# A minibinder against a Bacteroidota DUF7793 domain

The target is a DUF7793 domain-containing protein from Bacteroidota, possibly a single domain of it: MSIYPNFKLCKTFPYGSIYKHDTRNIAMVVYAVDATIDLEEAQQIVQEVKSIVDINKNLFGVTMTLKGSTATEKARNFFANDKFSQEITKAMALVIHQLPQRLMLKIYLKFNKPKSPIKAFKSLSSAMNWINTIEHSLIKEHDEIYS

The starting design is a 94-residue minibinder: SPELTPEQRAEYKRRIRAILEQAKDAGFGLTDDQITDDFIEDLFEELADDANNNFDKGVRLVQAAHNLYLRILKRILENGPFSAGELLQAIIFD

The predicted pose of the binder on its target:
């Protein structure tokens, strides 16, 4: 049983927890308060996500960073170059409670256009609403191609 | 809390514009064409909502965003330029 609606807890690490949506191909990583993510931790997170999702379906990601979580240079570099996240995930919602990070992210996204949509939100609820719109538009696009 | 006055709204937007101009000058890839009134309004709306229209809180939040930008710049100066992906991760992981 999970404290996040419609998400099931799949794995807990000291530095964060990984959830899967009950019925949809959505993985969520919640980084623990004051966690420090080094290379090994980053690799474990990606490996666990791969083990719980269906790579043959549209995959959506949610990343939630709790206060004080940080990553080393090696971990940041690993995430930046990880082909699973860059090639497989159709959209990534970032749940970032701190306004300074959300503002900086909006500025980043103005001039850096990622291959797949990325957007920041104050809450999981608003992140899920956005993922719903992306998922719906992919369904429409599929129907138009094969109808 | 009372709504922000027109003068307070203008001050928030002026401070947001200052951060954007500094990011442009530091080579984050922003151009003058991307620093638009609509973009500043979008950032302002999120700031005002998060501050619950409390002017002093909003000023502190803008300063915190500026300080985050300065920390990222310091990392670039010490370690060399980030790729776009590494910059994203630096923002996500405070």
């Amino acid at each position: 049983m999970s404290i996040y609606p419609n998400f099931k807890l799949c794995k807990t690490f000291p530095y964060g927890s990984i959830y899967k949506h009950d019925t949809r191909n959505i993985a969520m990583v919640v980084y623990a308060v004051d966690a420090t993510i080094d290379l090994e931790e980053a690799q474990q997170i990606v490996q666990e996500v791969k083990s719980i999702v269906d790579i043959n379906k549209n995959l959506f990601g949610v990343t939630m960073t709790l206060k004080g979580s940080t990553a080393t240079e090696k971990a940041r570099n690993f995430f930046a170059n990880d082909k699973f996240s860059q090639e497989i995930t159709k959209a990534m919602a970032l749940v970032i409670h701190q306004l300074p990070q959300r503002l900086m992210l909006k500025i980043y996204l103005k001039f850096n256009k990622p291959k797949s949509p990325i957007k920041a939100f104050k809450s999981l609820s608003s992140a899920m609403n956005w993922i719903n719109t992306i998922e719906h538009s992919l369904i429409k696009e599929h129907d138009e191609i094969y109808s | 809390s009372p709504e922000l006055t027109p003068e307070q709204r203008a001050e928030y937007k002026r401070r947001i514009r200052a951060i954007l101009e500094q990011a442009k000058d530091a080579g984050f890839g922003l151009t003058d064409d991307q620093i638009t009134d609509d973009f500043i309004e979008d950032l302002f709306e999120e700031l005002a909502d998060d501050a619950n229209n409390n002017f002093d809180k909003g000023v502190r939040l803008v300063q915190a965003a500026h300080n985050l930008y300065l920390r990222i710049l310091k990392r670039i100066l010490e370690n060399g330029p980030f790729s776009a992906g590494e910059l994203l991760q630096a923002i996500i992981f405070d």

The site centres on the target helix from Leu99 to Phe111, where hydrophobic side chains lie beside the basic Arg102, Lys106 and Lys110. The binder covers it with four helices, and its tail reaches a second patch around target Phe79.

Every structure and binding outcome described here is a computed prediction, not a measurement. Each round makes one substitution in the reference, the best design so far.

## Helices 3 and 4 at target Pro100 and Tyr108

Round 1 makes p.Ala64Leu in binder helix 3, and the modelled interface deteriorates. Alanine rests against target Pro100, and leucine touches the same ring without finding another partner. The extra bulk probably crowds a close approach between the chains. Ala64 stays.

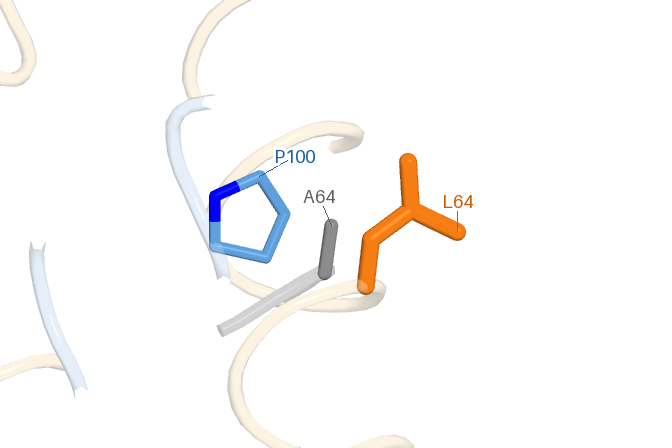
The p.Ala64Leu substitution beside target Pro100, with the old side chain in gray, the new in orange and target residues in blue. Here and below, any dashes link polar atoms that lie close in one sampled model; the text counts only contacts that most of the models share.

With p.Leu87Lys in helix 4, round 2 gives a poorer predicted binder. Both side chains lie against target Tyr108. Elsewhere, binder Phe28 gains contact with target Tyr108 and a backbone hydrogen bond to Asn112, while binder Leu88 reaches target Leu109. These additions do not compensate, perhaps because a charged group is costly to bury beside an aromatic ring. The reference keeps leucine.

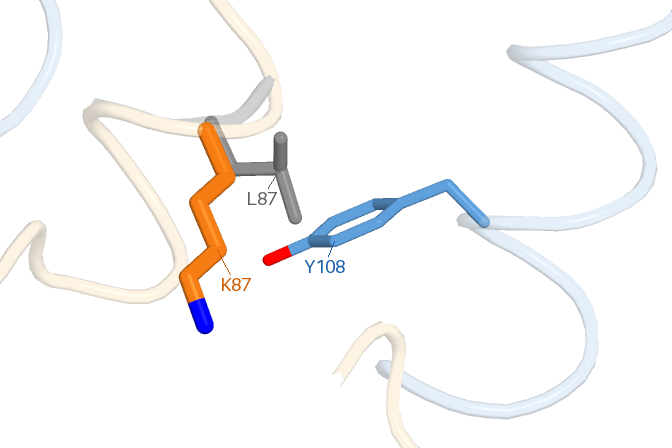
The p.Leu87Lys substitution next to target Tyr108.

Round 3 tries p.Ala64Val, and predicted binding is weaker. Valine, like alanine, contacts only target Pro100. It is smaller than leucine but branches close to the backbone, which helices accommodate less well. Taken together, the two variants suggest little spare room here, and alanine is retained.

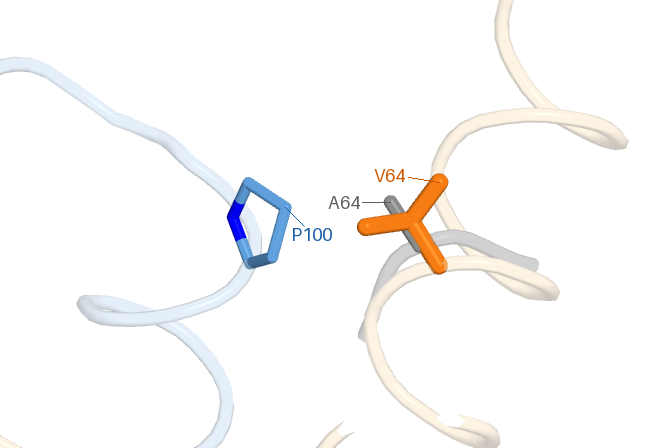
The p.Ala64Val substitution against target Pro100.

## The acidic face of helix 2 and its neighbours

In round 4, p.Asp50Glu in helix 2 improves the modelled interface. Either acid lies against target Leu99 and forms salt bridges with Arg102 and Lys122, so the partners alone do not explain the gain. An extra methylene may ease the reach to those positive charges in this design. Glu50 enters the reference.

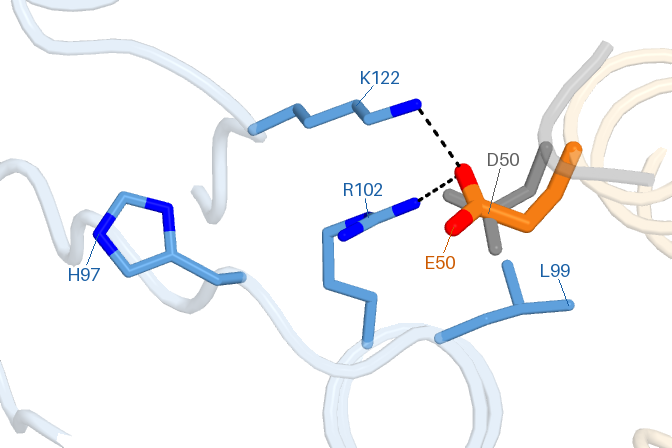
The p.Asp50Glu substitution with target His97, Leu99, Arg102 and Lys122.

Round 5 introduces p.Ala65Leu in helix 3, and the result is a better predicted binder. Alanine touches only target Pro100, whereas leucine extends to Leu103 and Met104, plausibly filling a hydrophobic hollow.

The surroundings adjust too. Target Leu103 exchanges binder Leu43 for Glu46 and Leu47, and binder Leu68 gains target Pro100. Binder Glu46 gives up target Leu99 and its salt bridge with Arg102. Leu65 is carried forward. Notice how differently adjacent positions 64 and 65 respond: consecutive helical side chains point about 100 degrees apart, and so meet different spaces.

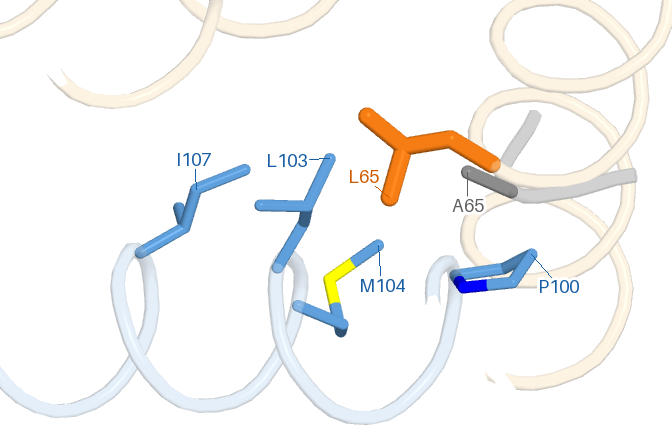
The p.Ala65Leu substitution among target Pro100, Leu103, Met104 and Ile107.

Predicted binding weakens in round 6, with p.Ala84Leu in helix 4. The backbone hydrogen bond to target Tyr108 persists, and leucine adds contact with Asn112. That polar loop residue probably offers little reward for a bulky nonpolar neighbour, so Ala84 remains.

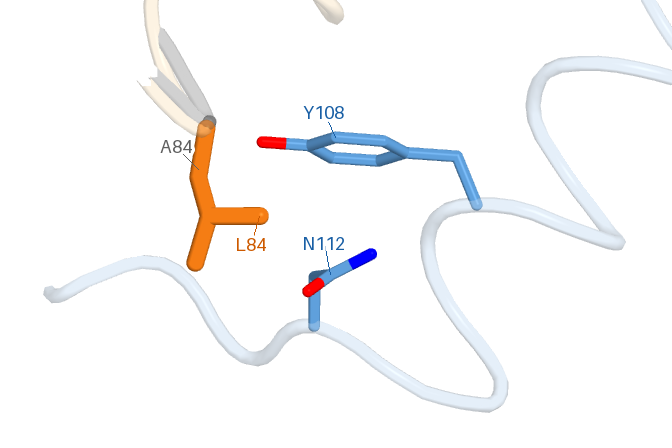
The p.Ala84Leu substitution near target Tyr108 and Asn112.

Round 7 shortens a helix 2 acid with p.Glu46Asp, leaving predicted binding about the same. Aspartate preserves both the contact with target Leu103 and the salt bridge to Lys106. Binder Asp42 now also rests against that lysine, while binder Leu47 loses target Leu103. Either length of acid seems able to reach the flexible lysine. The reference keeps Glu46.

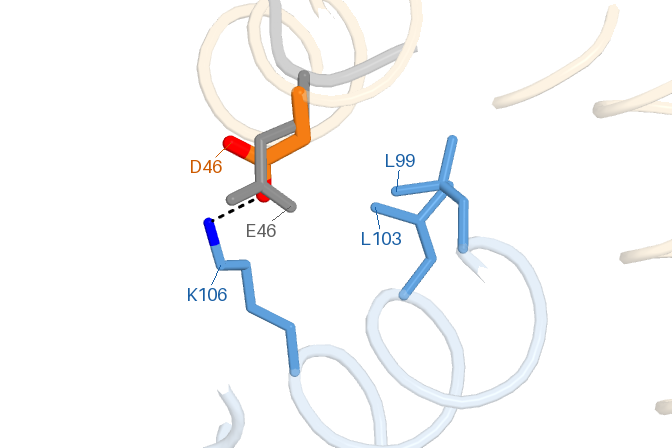
The p.Glu46Asp substitution with target Leu99, Leu103 and Lys106.

Round 8 restores the original acid with p.Glu50Asp, and the modelled interface holds steady. Contacts with target Leu99, Arg102 and Lys122 survive. Binder Glu46 regains target Leu99, and binder Asn79 loses target Glu73. Glu50 stays, but its earlier advantage does not reappear now that Leu65 is present. The benefit of length may depend on the surrounding packing.

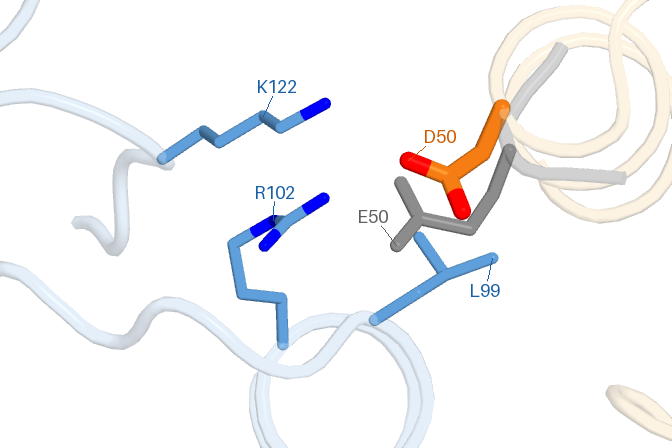
The p.Glu50Asp substitution facing target Leu99, Arg102 and Lys122.

## Around target Met104 and Ile107

Round 9 places p.Ala23Met in helix 1, and predicted binding is stronger. Alanine has no steady contact with the target, while methionine reaches Met104 and Ile107. Its long, flexible, nonpolar side chain appears to span a gap and cover more of the target's hydrophobic face. The reference adopts Met23.

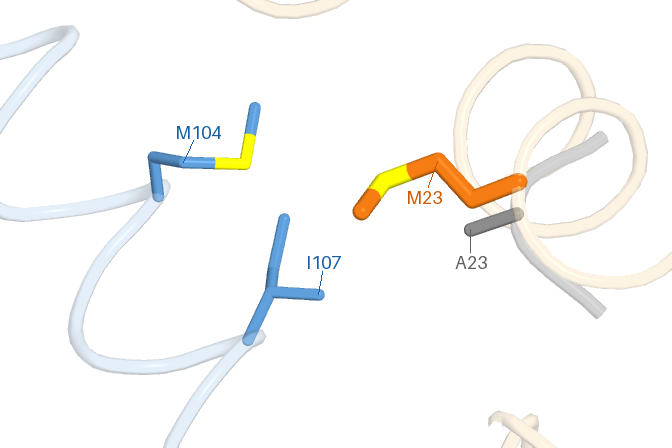
The p.Ala23Met substitution beside target Met104 and Ile107.

For p.Leu68Ile in helix 3, round 10 shows essentially unchanged predicted binding. Both isomers contact target Pro100, Gln101 and Met104. Binder Leu43, Leu61 and Leu65 pick up target Leu103, Pro100 and Ile107 respectively, but binder Glu50 loses its salt bridge to target Arg102. The position seems to accept either branching pattern, and Leu68 is kept.

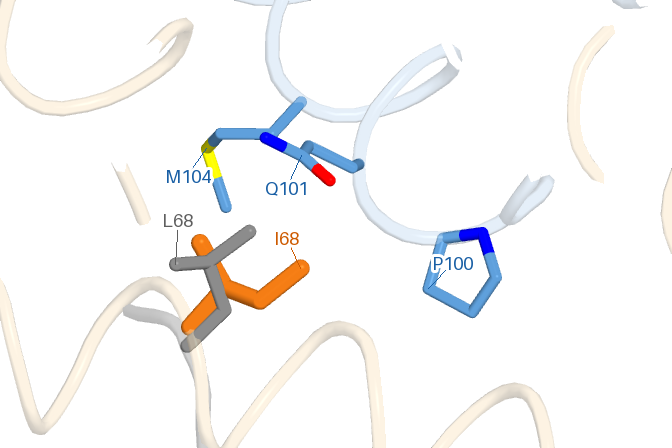
The p.Leu68Ile substitution with target Pro100, Gln101 and Met104.

In round 11, p.Leu20Ile in helix 1 yields a comparable predicted binder. Isoleucine takes over leucine's contact with target Ile107, offering similar nonpolar surface. Further away, binder Glu46 and Leu61 touch target Leu99, and binder Glu46 pairs with target Arg102 again, without evident benefit. Leu20 remains.

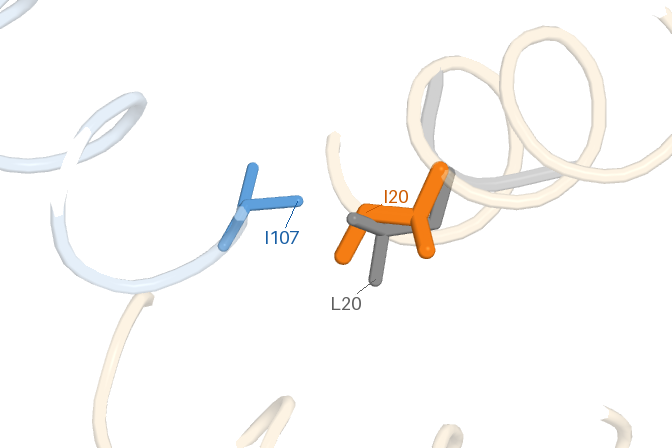
The p.Leu20Ile substitution against target Ile107.

## Helix 1 and the rim of the interface

Round 12 brings p.Ala90Leu to helix 4, and the modelled interface neither improves nor deteriorates. Alanine only grazes target Arg76, whereas leucine settles against it. Binder Glu46 and Leu61 make the same additional contacts as in round 11. Covering part of a charged residue at the rim probably earns less than covering a hydrophobic patch. Ala90 stays.

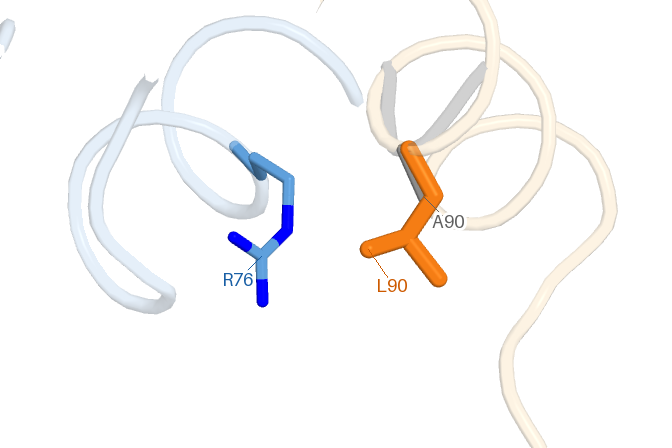
The p.Ala90Leu substitution next to target Arg76.

Round 13 tests p.Leu20Tyr, which makes a poorer predicted binder. Tyrosine abandons target Ile107 for Phe111, and binder Phe28 and Leu87 both lose their hold on that phenylalanine. Binder Gln34 also loses its hydrogen bond to the backbone of target Lys110, although binder Glu46 gains target Leu99. The large ring seems to displace neighbours that already fit well, and the reference keeps leucine.

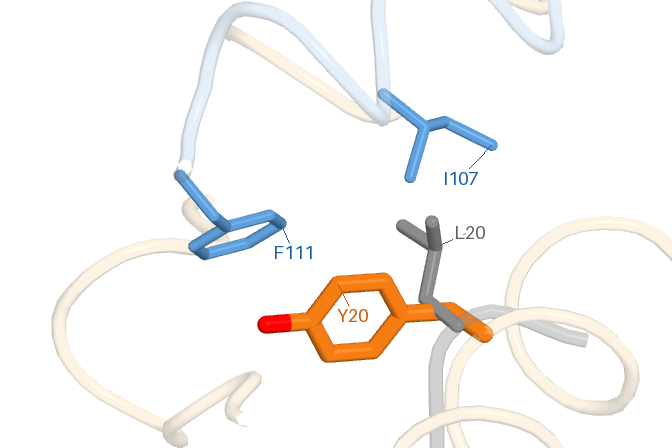
The p.Leu20Tyr substitution with target Ile107 and Phe111.

With p.Thr5Ser in round 14, predicted binding stays level. Neither residue in this N-terminal loop makes steady contact with the target, and Thr5 is retained. Binder Glu46 nevertheless regains target Leu99 and Arg102. That these contacts return after so remote a change suggests they come and go easily.

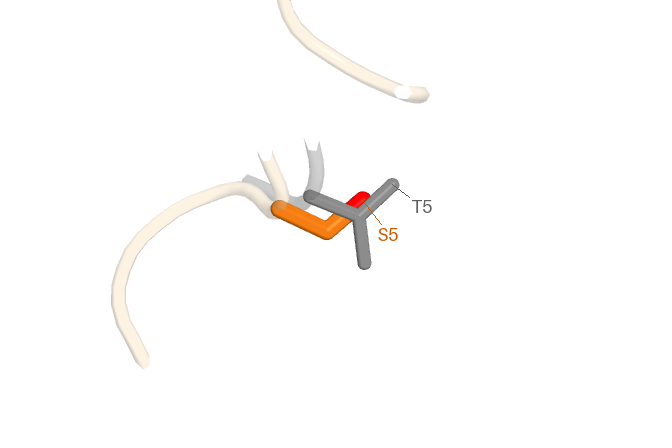
The p.Thr5Ser substitution, with no target residue close enough to be drawn.

Round 15 lengthens a helix 2 acid through p.Asp42Glu, and the modelled interface is much as before. The salt bridge with target Lys106 persists, and glutamate also lies against the lysine. As at position 46, the length of the acid appears to matter little. Asp42 is kept.

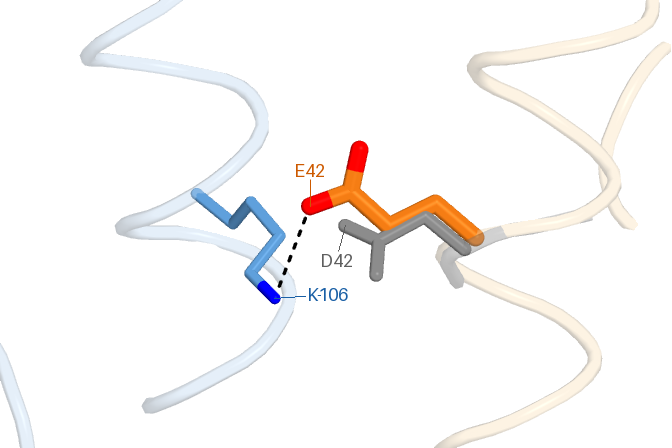
The p.Asp42Glu substitution beside target Lys106.

In round 16, p.Leu20Val produces no clear change in predicted binding. The smaller valine still reaches target Ile107, and the Glu46 and Leu61 contacts of round 11 recur in the binder. Position 20 thus accepts each aliphatic residue tried, unlike tyrosine, probably because they all preserve the local packing. Leu20 stays.

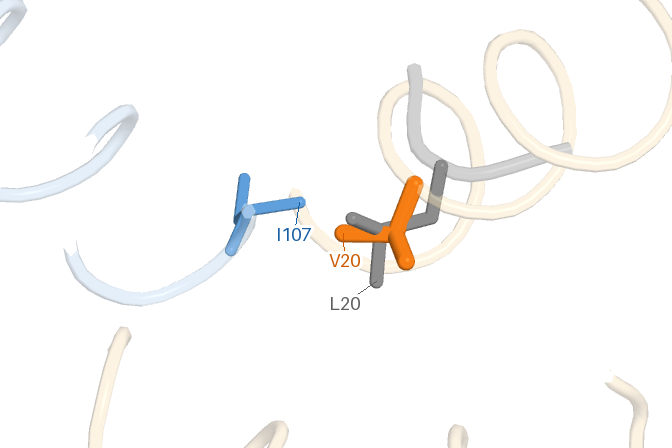
The p.Leu20Val substitution against target Ile107.

## What the target wants from a binder

The best design overall is the reference from round 9, combining p.Ala23Met, p.Asp50Glu and p.Ala65Leu. It is a far better predicted binder than the starting design, and its interface is modelled with confidence.

Its sequence is: SPELTPEQRAEYKRRIRAILEQMKDAGFGLTDDQITDDFIEDLFEELADEANNNFDKGVRLVQALHNLYLRILKRILENGPFSAGELLQAIIFD

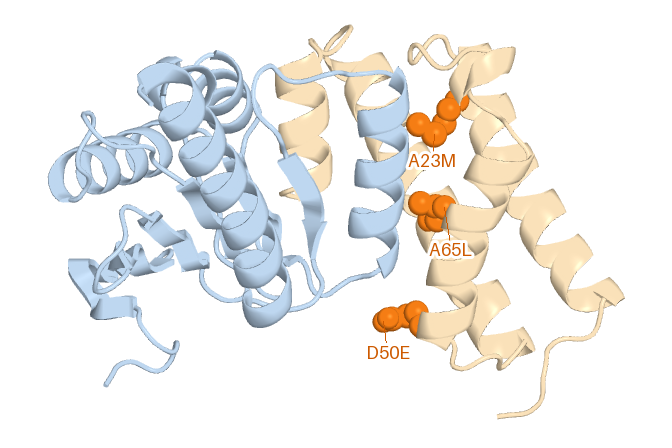
The whole final complex, with the target in pale blue, the binder in pale orange and side chains that differ from the start as orange spheres.

The predictions favor nonpolar coverage of target Pro100, Leu103, Met104 and Ile107. Binder Leu65 and Met23 reach surface that alanine misses, supported by leucine or isoleucine at 68 and leucine, isoleucine or valine at 20. Binder Leu87 suits target Tyr108 and Phe111.

Along the basic edge, acids at binder positions 42 and 46 pair with target Lys106, and an acid at 50 pairs with Arg102 and Lys122. Either length serves once Leu65 is in place, though uncharged residues are untested.

Other modelled anchors are never varied, so their preferences remain unknown. Binder Phe28 and Leu30 cover target Phe111, binder Ile91 and Ile92 make backbone hydrogen bonds with target Gln101, and binder Phe93 sits against target Tyr31 and Phe79.

The predictions favor keeping alanine at binder positions 64 and 84, and avoiding lysine at 87 and tyrosine at 20. Added bulk appears to pay where it reaches uncovered hydrophobic surface without displacing a well-placed neighbour.